# Side-chain changes in an antibody Fv against a Nocardioides monooxygenase

The starting design was an antibody Fv modelled against an antibiotic biosynthesis monooxygenase from an unclassified Nocardioides. All structures and binding effects here were predicted by computation, and none was measured.

Target: MLVVNRFRVSEHDVASFRARVEEAHALLAACAGYVEGTVGRNVDQPDLWLLTTRWANVGSYRRALSSYDVKLGAWELLGTALDEPSAYEVVEPGGELNEPLARET

Starting design: VH: QVQLVQSGAEVKKPGSSVKVSCKASGGNFEFFAYSWVRQAPGQGLEYLGWIIPLDDETKYNEKFKGRVTITADKSTSTAYMELSSLRSEDTAVYYCARSGKAGFPGANALAYWGQGTMVTVSS VL: DVVMTQSPLSLPVTLGQPASISCRSSQSLLRSNGDTALYWFQQRPGQSPRRLIYKASNRDSGVPDRFSGSGSGTDFTLKISRVEAEDVGVYYCMQSLQHPYTFGQGTKLEIK

Modelled complex:
Amino acid sequence: MLVVNRFRVSEHDVASFRARVEEAHALLAACAGYVEGTVGRNVDQPDLWLLTTRWANVGSYRRALSSYDVKLGAWELLGTALDEPSAYEVVEPGGELNEPLARET
Amino acid sequence: QVQLVQSGAEVKKPGSSVKVSCKASGGNFEFFAYSWVRQAPGQGLEYLGWIIPLDDETKYNEKFKGRVTITADKSTSTAYMELSSLRSEDTAVYYCARSGKAGFPGANALAYWGQGTMVTVSS
Amino acid sequence: DVVMTQSPLSLPVTLGQPASISCRSSQSLLRSNGDTALYWFQQRPGQSPRRLIYKASNRDSGVPDRFSGSGSGTDFTLKISRVEAEDVGVYYCMQSLQHPYTFGQGTKLEIK
Repeated sequence: MLVVNRFRVSEHDVASFRARVEEAHALLAACAGYVEGTVGRNVDQPDLWLLTTRWANVGSYRRALSSYDVKLGAWELLGTALDEPSAYEVVEPGGELNEPLARET
Repeated sequence: QVQLVQSGAEVKKPGSSVKVSCKASGGNFEFFAYSWVRQAPGQGLEYLGWIIPLDDETKYNEKFKGRVTITADKSTSTAYMELSSLRSEDTAVYYCARSGKAGFPGANALAYWGQGTMVTVSS
Repeated sequence: DVVMTQSPLSLPVTLGQPASISCRSSQSLLRSNGDTALYWFQQRPGQSPRRLIYKASNRDSGVPDRFSGSGSGTDFTLKISRVEAEDVGVYYCMQSLQHPYTFGQGTKLEIK
């Protein structure tokens, strides 16, 4: 399970953004099922940033987002991400693709 | 620019149900709280409840005793409020409103409002 | 439920003069983190409500600086330093400390 959140960050907000994304990443990294994550900045568009995280499965990611500490400390930052799909299955060379699943309402 | 666009006016008979939609734009839909508030003609504002689409967590005003159901569709960025067993006193304008920031609904409540949906209940 | 009580319920004001609206809660609205769960809304005739003030004293973006909120605990005030014609409407306070969130009765501001 791979999650990619991208952010448009103005020059004067970079220091505060870095502190906030590092805190959000640390809160996510403390959750069960977290595997790894990285904060990056686009080399061609320096106002474009990302947070990538990898998770054991969709369920572990969803439980992490719903936890009290992540709600309190990470949602405000994650809510500023670009409005785009963020969750991806990991695709291995030669691997099977999962059947698209309808999300329960 | 956060926008909340609601479905059109409805006329209903007592005992029926109504489902009002609220399409959101201008943010990451699933991280914000979407609340429903109503206003009977010439009256004040009454809170119905909220949903956070990310985990479908909801809270309802107990006054409505299970007549209200609030849902969300992440794929269309749309929140819904359904009111069942309609009575004449349910005649009101129904508003959706979004929290100002992602997080707990009460921490930055009701920052952006839809245009309202008139629901008229008459026999 | 937390009861929110506004006064006055009707407020005729001369253009250019100040206006003051009181809101009292049946219990303290102070959260453990120091925030106060008190909001002010304006509803102009025929329009949706618009948030003016959040957390008792913070003015929303685009709200004129003639509007200010103050108070703590159970007693809160919305002030308009100089009423303009566009300020006509109904003003509501609201608490978000406890579910369900509750509104005051509304204060109708009119130009006399």

Residues are numbered sequentially along each chain, not by an antibody convention.

The heavy chain sat on a mostly helical surface. Heavy Phe31, Ile52, Leu54 and Ala102 gathered around target Trp75, while heavy Phe104 lay against target Tyr68, Lys71 and Leu72. Salt bridges joined heavy Asp55 and Glu57 to target Lys71, and heavy Lys101 to target Glu76. Heavy Asn28 rested on target Gly79, and heavy framework Lys74 lay beside the like-charged target Arg103.

Each mutant was made from the best design so far and compared with it.

## Heavy Asn28Asp + Leu54Phe + Asp55Pro + Phe104Trp

This mutant was strongly disfavored by the calculation. The changes altered contact residues in all three heavy CDRs and removed a charge that had paired with target Lys71. No reliable pose emerged, so the new contacts were unknown, and no single change could be blamed.

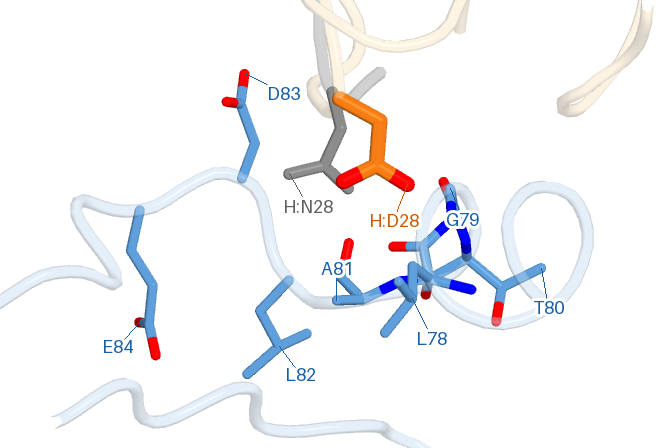
Heavy Asn28Asp is overlaid on the earlier pose near target Leu78 through Glu84, with the old side chain gray, the new one orange and target residues blue. Each close-up shows one of several predicted models, with close polar atoms joined by dashes; only those that persist from model to model count as bonds in the text.

## Heavy Lys101Gly + Ala102Ser + Phe104Gly + light Ser96Ala

The result was a predicted loss. The glycines stripped CDR-H3 of side chains that had reached target Glu76, Tyr68, Lys71 and Leu72, and may have loosened the loop. Serine added polarity beside target Trp75, while light Ser96 had held no lasting contact. The mutant's placement was uncertain.

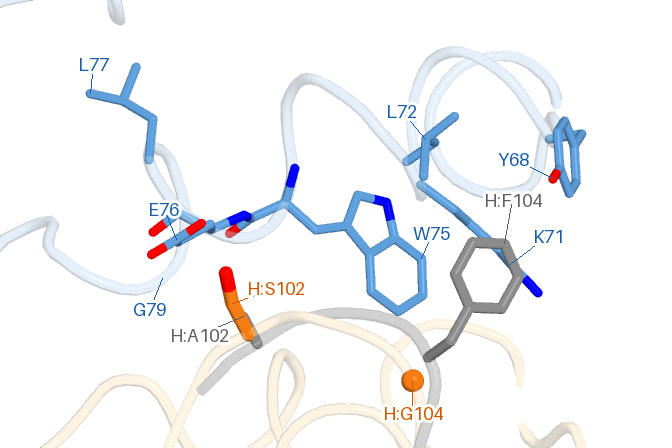
Heavy Ala102Ser + Phe104Gly are overlaid on the earlier pose near target Tyr68, Lys71, Leu72 and Trp75.

## Heavy Gly27His + Gly103Phe

This pair underperformed badly in silico. Heavy Gly27 had grazed target Asp83, and heavy Gly103 had grazed target Lys71 and Trp75. Rings may have been too bulky for these loop positions, though there was no dependable pose to confirm it.

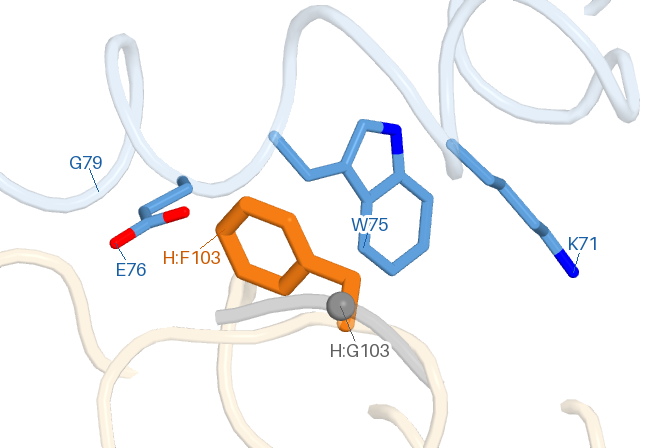
Heavy Gly103Phe is overlaid on the earlier pose near target Lys71, Trp75 and Glu76.

## Heavy Glu30Asn + Leu54Phe

The calculation favored this mutant, which became the best design so far. In CDR-H2, heavy Leu54 had touched target Leu65 and Trp75. Phenylalanine kept both and extended to target Tyr61 and Arg62, suggesting that the ring covered this largely hydrophobic patch more fully.

Neither residue at heavy position 30 made a stable contact. Removing its negative charge might still have helped, so the credit could not be divided.

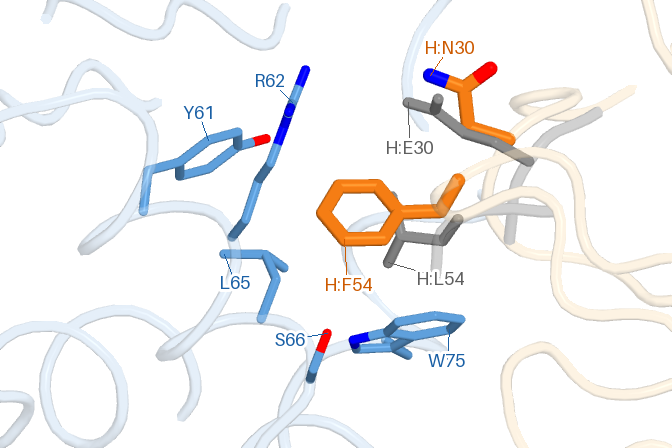
Heavy Glu30Asn + Leu54Phe are shown with target Tyr61, Arg62, Leu65 and Trp75.

## Heavy Asn30Arg

This change brought a predicted gain and was carried forward with heavy Phe54. Where asparagine had made no consistent contact, arginine reached from CDR-H1 to brush target Asp83, Glu84 and Pro85. Heavy Asn28 also gained a hydrogen bond to the backbone of target Leu78. A long, positive side chain probably suited the acidic target loop.

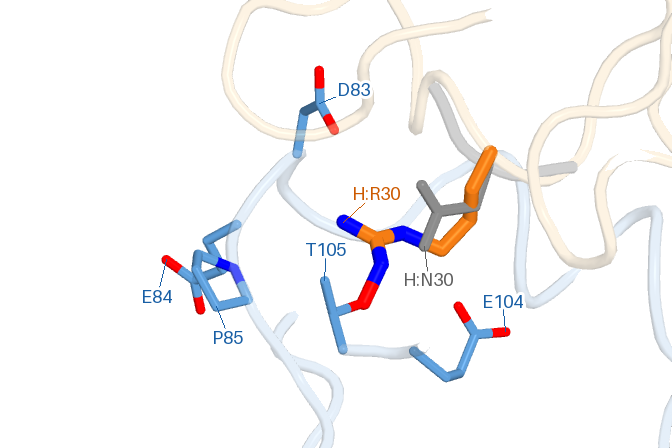
Heavy Asn30Arg is shown with target Asp83, Glu84 and Pro85.

## Heavy Gly27Lys + Phe31Ile

The mutant was inferior by the score. Heavy Phe31 had spanned target Leu65, Trp75, Leu78 and Gly79, whereas isoleucine met only Trp75 and Glu76. Heavy Lys27 found no stable partner.

The pose shifted, giving heavy Arg30 a salt bridge to target Asp83 but costing heavy Asn28 its hydrogen bonds to the backbone of target Leu78 and Gly79. The new contacts apparently did not make up for those lost.

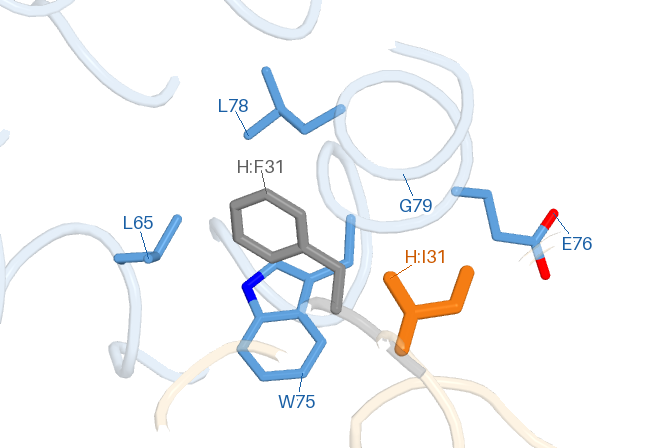
Heavy Phe31Ile is shown with target Leu65, Trp75, Glu76, Leu78 and Gly79.

## Heavy Asn28Thr + Arg30Leu + Phe54Tyr + Gly103Ala

A large predicted loss followed. The changes replaced the amide bonded to target Leu78, removed the positive charge near target Asp83, added a hydroxyl to the ring on target Leu65 and enlarged a glycine beside target Trp75. The complex could not be modelled with confidence, and any of these might have contributed.

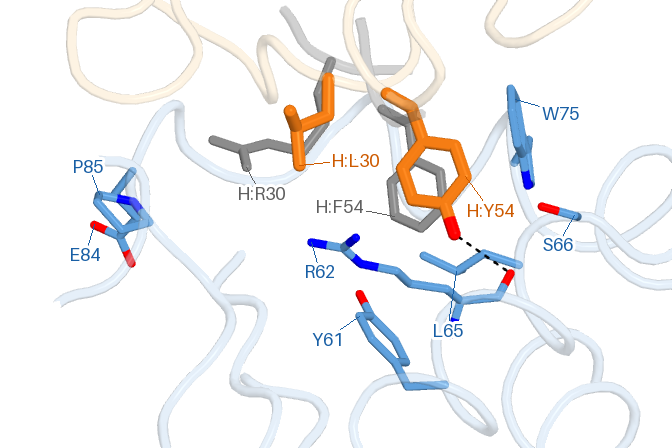
Heavy Arg30Leu + Phe54Tyr are shown with target Tyr61, Leu65, Trp75 and Glu84.

## Heavy Ala102Thr + Gly103Leu + Asn108Ser + light Asp35Asn

The calculation strongly disfavored this combination and gave no trustworthy pose. Heavy Ala102 and Gly103 had lain next to target Trp75, where larger, branched residues may have crowded CDR-H3. Heavy Asn108 and light Asp35 had lacked steady contacts, but indirect effects remained possible.

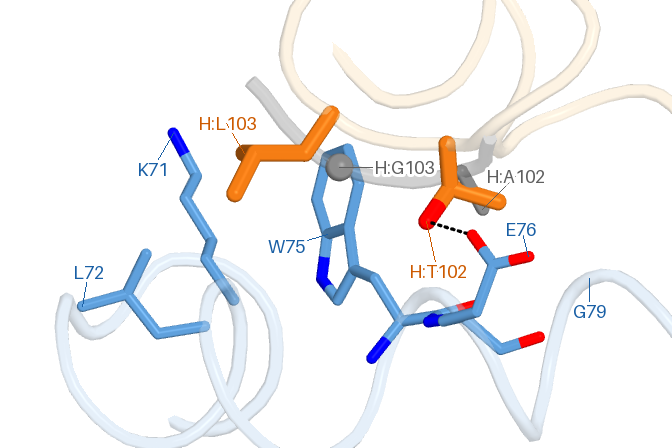
Heavy Ala102Thr + Gly103Leu are shown with target Lys71, Leu72, Trp75 and Glu76.

## Heavy Phe104Pro

Proline underperformed phenylalanine in silico. It preserved the packing of CDR-H3 against target Lys71 and Leu72 but no longer reached target Tyr68. Losing that aromatic contact was a plausible cause, as was the constraint that proline puts on a backbone.

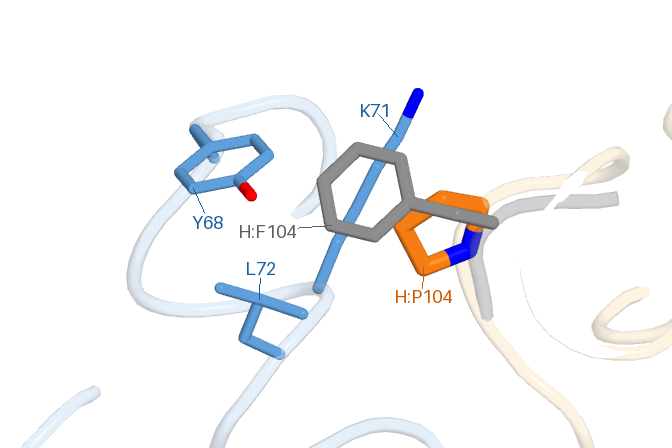
Heavy Phe104Pro is shown with target Tyr68, Lys71 and Leu72.

## Heavy Ala107Asp

The mutant was about level by the score and was not kept. This CDR-H3 position had no persistent target contact before or after. Elsewhere, the salt bridges from heavy Glu57 to target Lys71 and from heavy Lys101 to target Glu76 disappeared, suggesting that they contributed little.

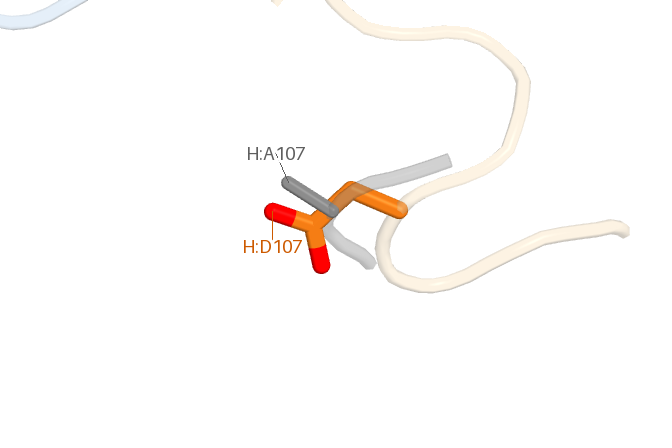
Heavy Ala107Asp is shown with no target residue close enough to draw.

## Heavy Arg30Lys

The calculation had no clear preference, so arginine stayed. Lysine lightly touched target Glu84 and Ser86, much as arginine had skimmed target Asp83 through Pro85. Positive charge near this loop seemed to matter more than the group carrying it.

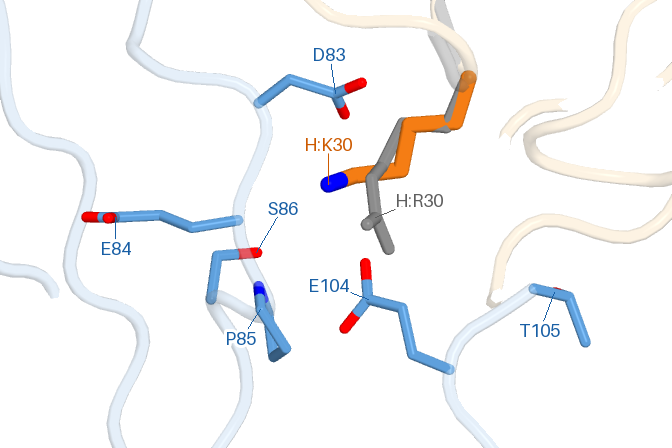
Heavy Arg30Lys is shown with target Asp83, Glu84, Pro85 and Ser86.

## Heavy Phe54Met + Phe104His

This pair was far inferior by the score. Methionine held target Leu65 and Trp75 but gave up Tyr61 and Arg62, and the smaller, more polar histidine lost its hold on the target. Heavy Asp55 regained a salt bridge to target Lys71, while heavy Asn28 and Phe29 lost hydrogen bonds. Reduced packing at both sites may have unsettled CDR-H1 too.

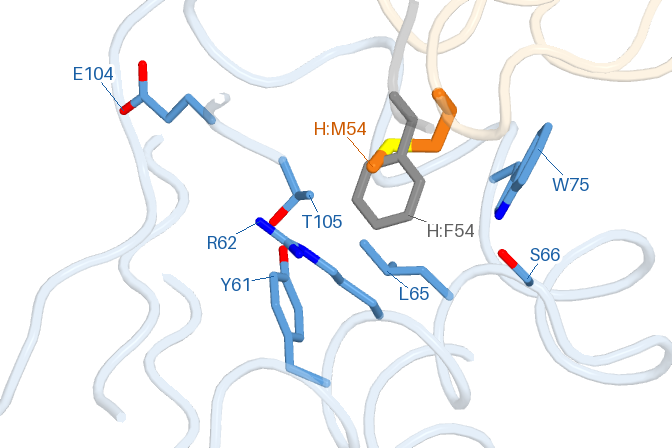
Heavy Phe54Met is shown with target Tyr61, Arg62, Leu65 and Trp75.

## Heavy Phe104Ile

Isoleucine produced a predicted loss. It maintained none of the ring's contacts with target Tyr68, Lys71 and Leu72, and heavy Asn28 switched a hydrogen bond from target Leu78 to Leu82. Hydrophobicity alone appeared insufficient without the reach and flat shape of phenylalanine.

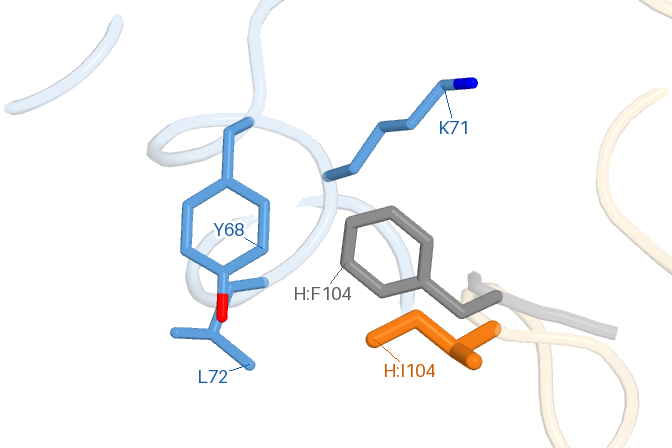
Heavy Phe104Ile is shown with target Tyr68, Lys71 and Leu72.

## Heavy Ser99Asn + Gly106Asp + Ala107Asp + Leu110Met

This mutant outperformed the best design so far in silico, and all four changes were carried forward. None of these CDR-H3 positions steadily touched the target before or after. Elsewhere, heavy Arg30 gained a hydrogen bond to the backbone of target Thr105, and heavy Phe54 packed against the same residue.

The effect may have come through loop shape, but the contacts did not show how. Heavy Ala107Asp had been neutral alone, which pointed to the other changes or their combination.

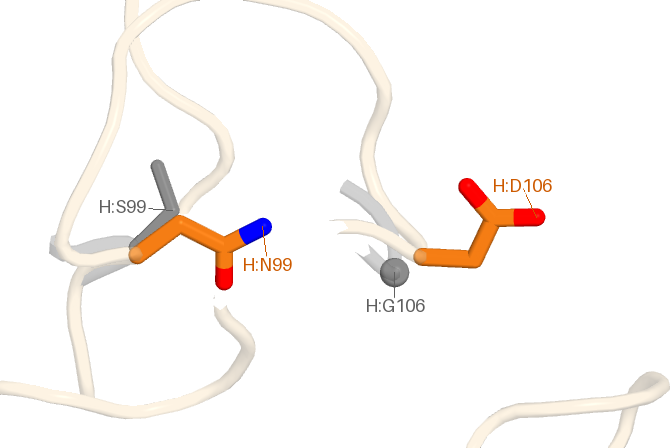
Heavy Ser99Asn + Gly106Asp are shown with no target residue close enough to draw.

## Heavy Gly27Glu

Glutamate was strongly disfavored by the calculation. Like glycine, it only skimmed target Gly79, Ala81 and Asp83, now adding Thr80. Although new hydrogen bonds formed elsewhere, heavy Arg30 lost target Thr105 and heavy Phe54 lost target Tyr61.

Repulsion from target Asp83 was possible. However, histidine and lysine here had also appeared in disfavored mutants, so this part of CDR-H1 may simply have needed glycine's small size or flexibility.

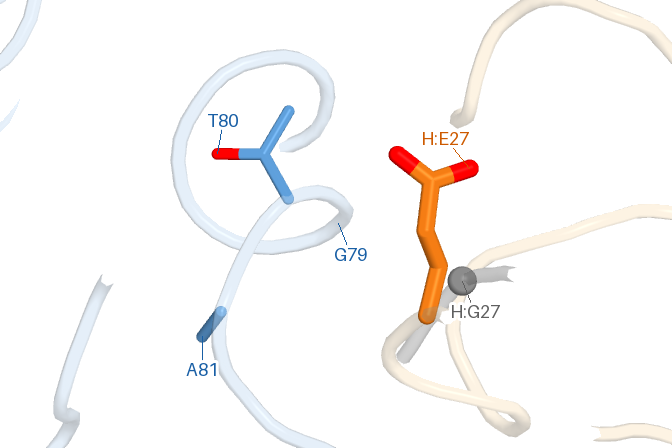
Heavy Gly27Glu is shown with target Gly79, Thr80 and Ala81.

## Heavy Phe54Tyr + Phe104Arg

The predicted loss was large. Tyrosine kept target Leu65 and Trp75 and hydrogen-bonded to the backbone of Arg62, but lost Tyr61 and Thr105. Arginine merely grazed target Leu72, leaving Tyr68 and Lys71. The new hydrogen bond seemed a poor trade for the packing, though neither change was isolated.

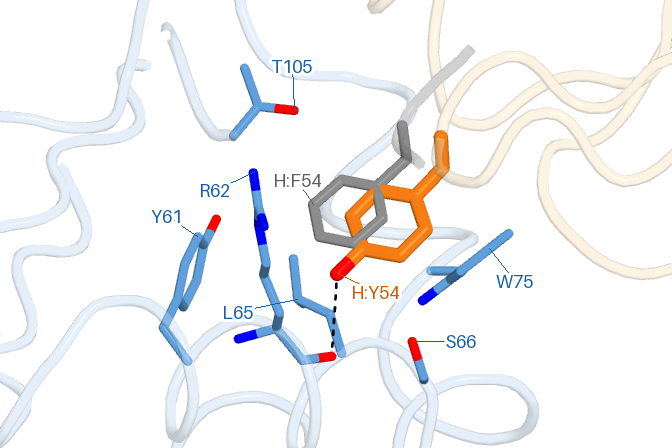
Heavy Phe54Tyr is shown with target Tyr61, Arg62, Leu65, Trp75 and Thr105.

## Heavy Arg30Met + Lys101Ala + Phe104Leu + light Ala37Gly

This combination underperformed by a wide margin in silico. Heavy Met30 exchanged the bond to target Thr105 for glancing contacts with Tyr61 and Ser86. Heavy Ala101 fell short of target Glu76, and heavy Leu104 scarcely reached target Lys71. Light position 37 remained without a regular partner. Heavy Phe54 also lost target Tyr61 and Thr105, so the cost was probably spread over several sites.

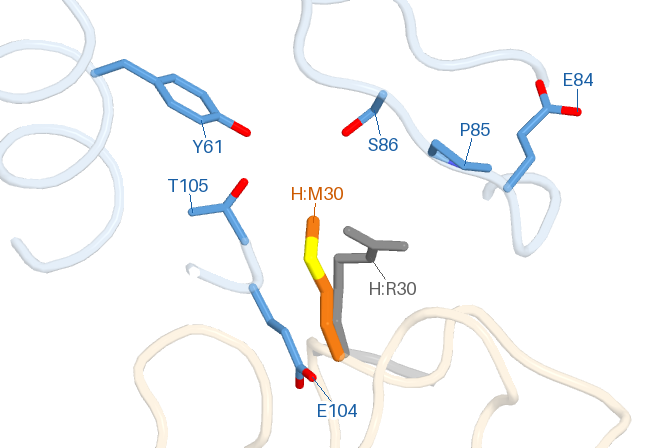
Heavy Arg30Met is shown with target Tyr61, Ser86 and Thr105.

## The best design overall

The top-ranked design carried heavy Glu30Arg + Leu54Phe + Ser99Asn + Gly106Asp + Ala107Asp + Leu110Met, with the light chain unchanged. It was far superior to the start by the score, and its interface was predicted with confidence.

Final design: VH: QVQLVQSGAEVKKPGSSVKVSCKASGGNFRFFAYSWVRQAPGQGLEYLGWIIPFDDETKYNEKFKGRVTITADKSTSTAYMELSSLRSEDTAVYYCARNGKAGFPDDNAMAYWGQGTMVTVSS VL: DVVMTQSPLSLPVTLGQPASISCRSSQSLLRSNGDTALYWFQQRPGQSPRRLIYKASNRDSGVPDRFSGSGSGTDFTLKISRVEAEDVGVYYCMQSLQHPYTFGQGTKLEIK

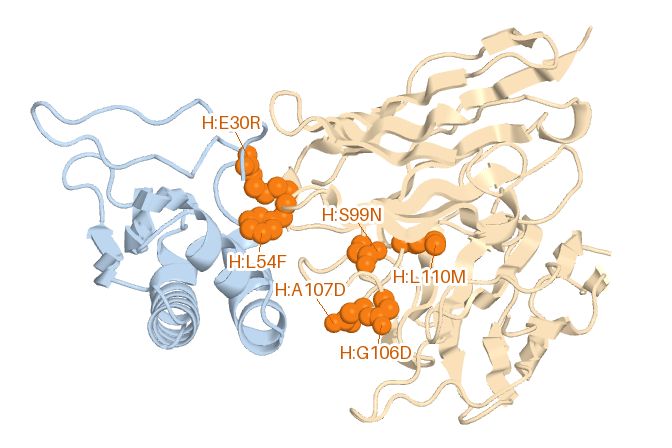
The whole final complex is shown with the target pale blue, the binder pale orange and side chains that differ from the start as orange spheres.

## What this target wants from a binder

The predictions favored aromatic packing on the target's helices. Heavy Phe31 and Phe54 joined heavy Ile52 around target Trp75, with heavy Phe54 extending to target Tyr61, Leu65 and Thr105. Heavy Phe104 covered target Tyr68, Lys71 and Leu72. Its ring had the clearest support, because proline and isoleucine each underperformed as single changes.

Along target Leu78 through Asp83, the favored design used hydrogen bonds from heavy Asn28, the heavy Phe29 backbone and heavy Ser77. Heavy position 30 did best with a long, positive side chain, with arginine and lysine comparable when tested. Heavy Arg30 and Lys74 bonded to the backbone of target Thr105 and Glu104, respectively. The starting salt bridges appeared dispensable, while CDR-H3 changes outside the contact surface helped as a group.

The predictions argued against replacing the phenylalanines at heavy positions 31, 54 and 104, adding a side chain at heavy Gly27, or enlarging heavy Ala102 and Gly103. Except at positions 27 and 104, that caution rested on mutants with several changes at once.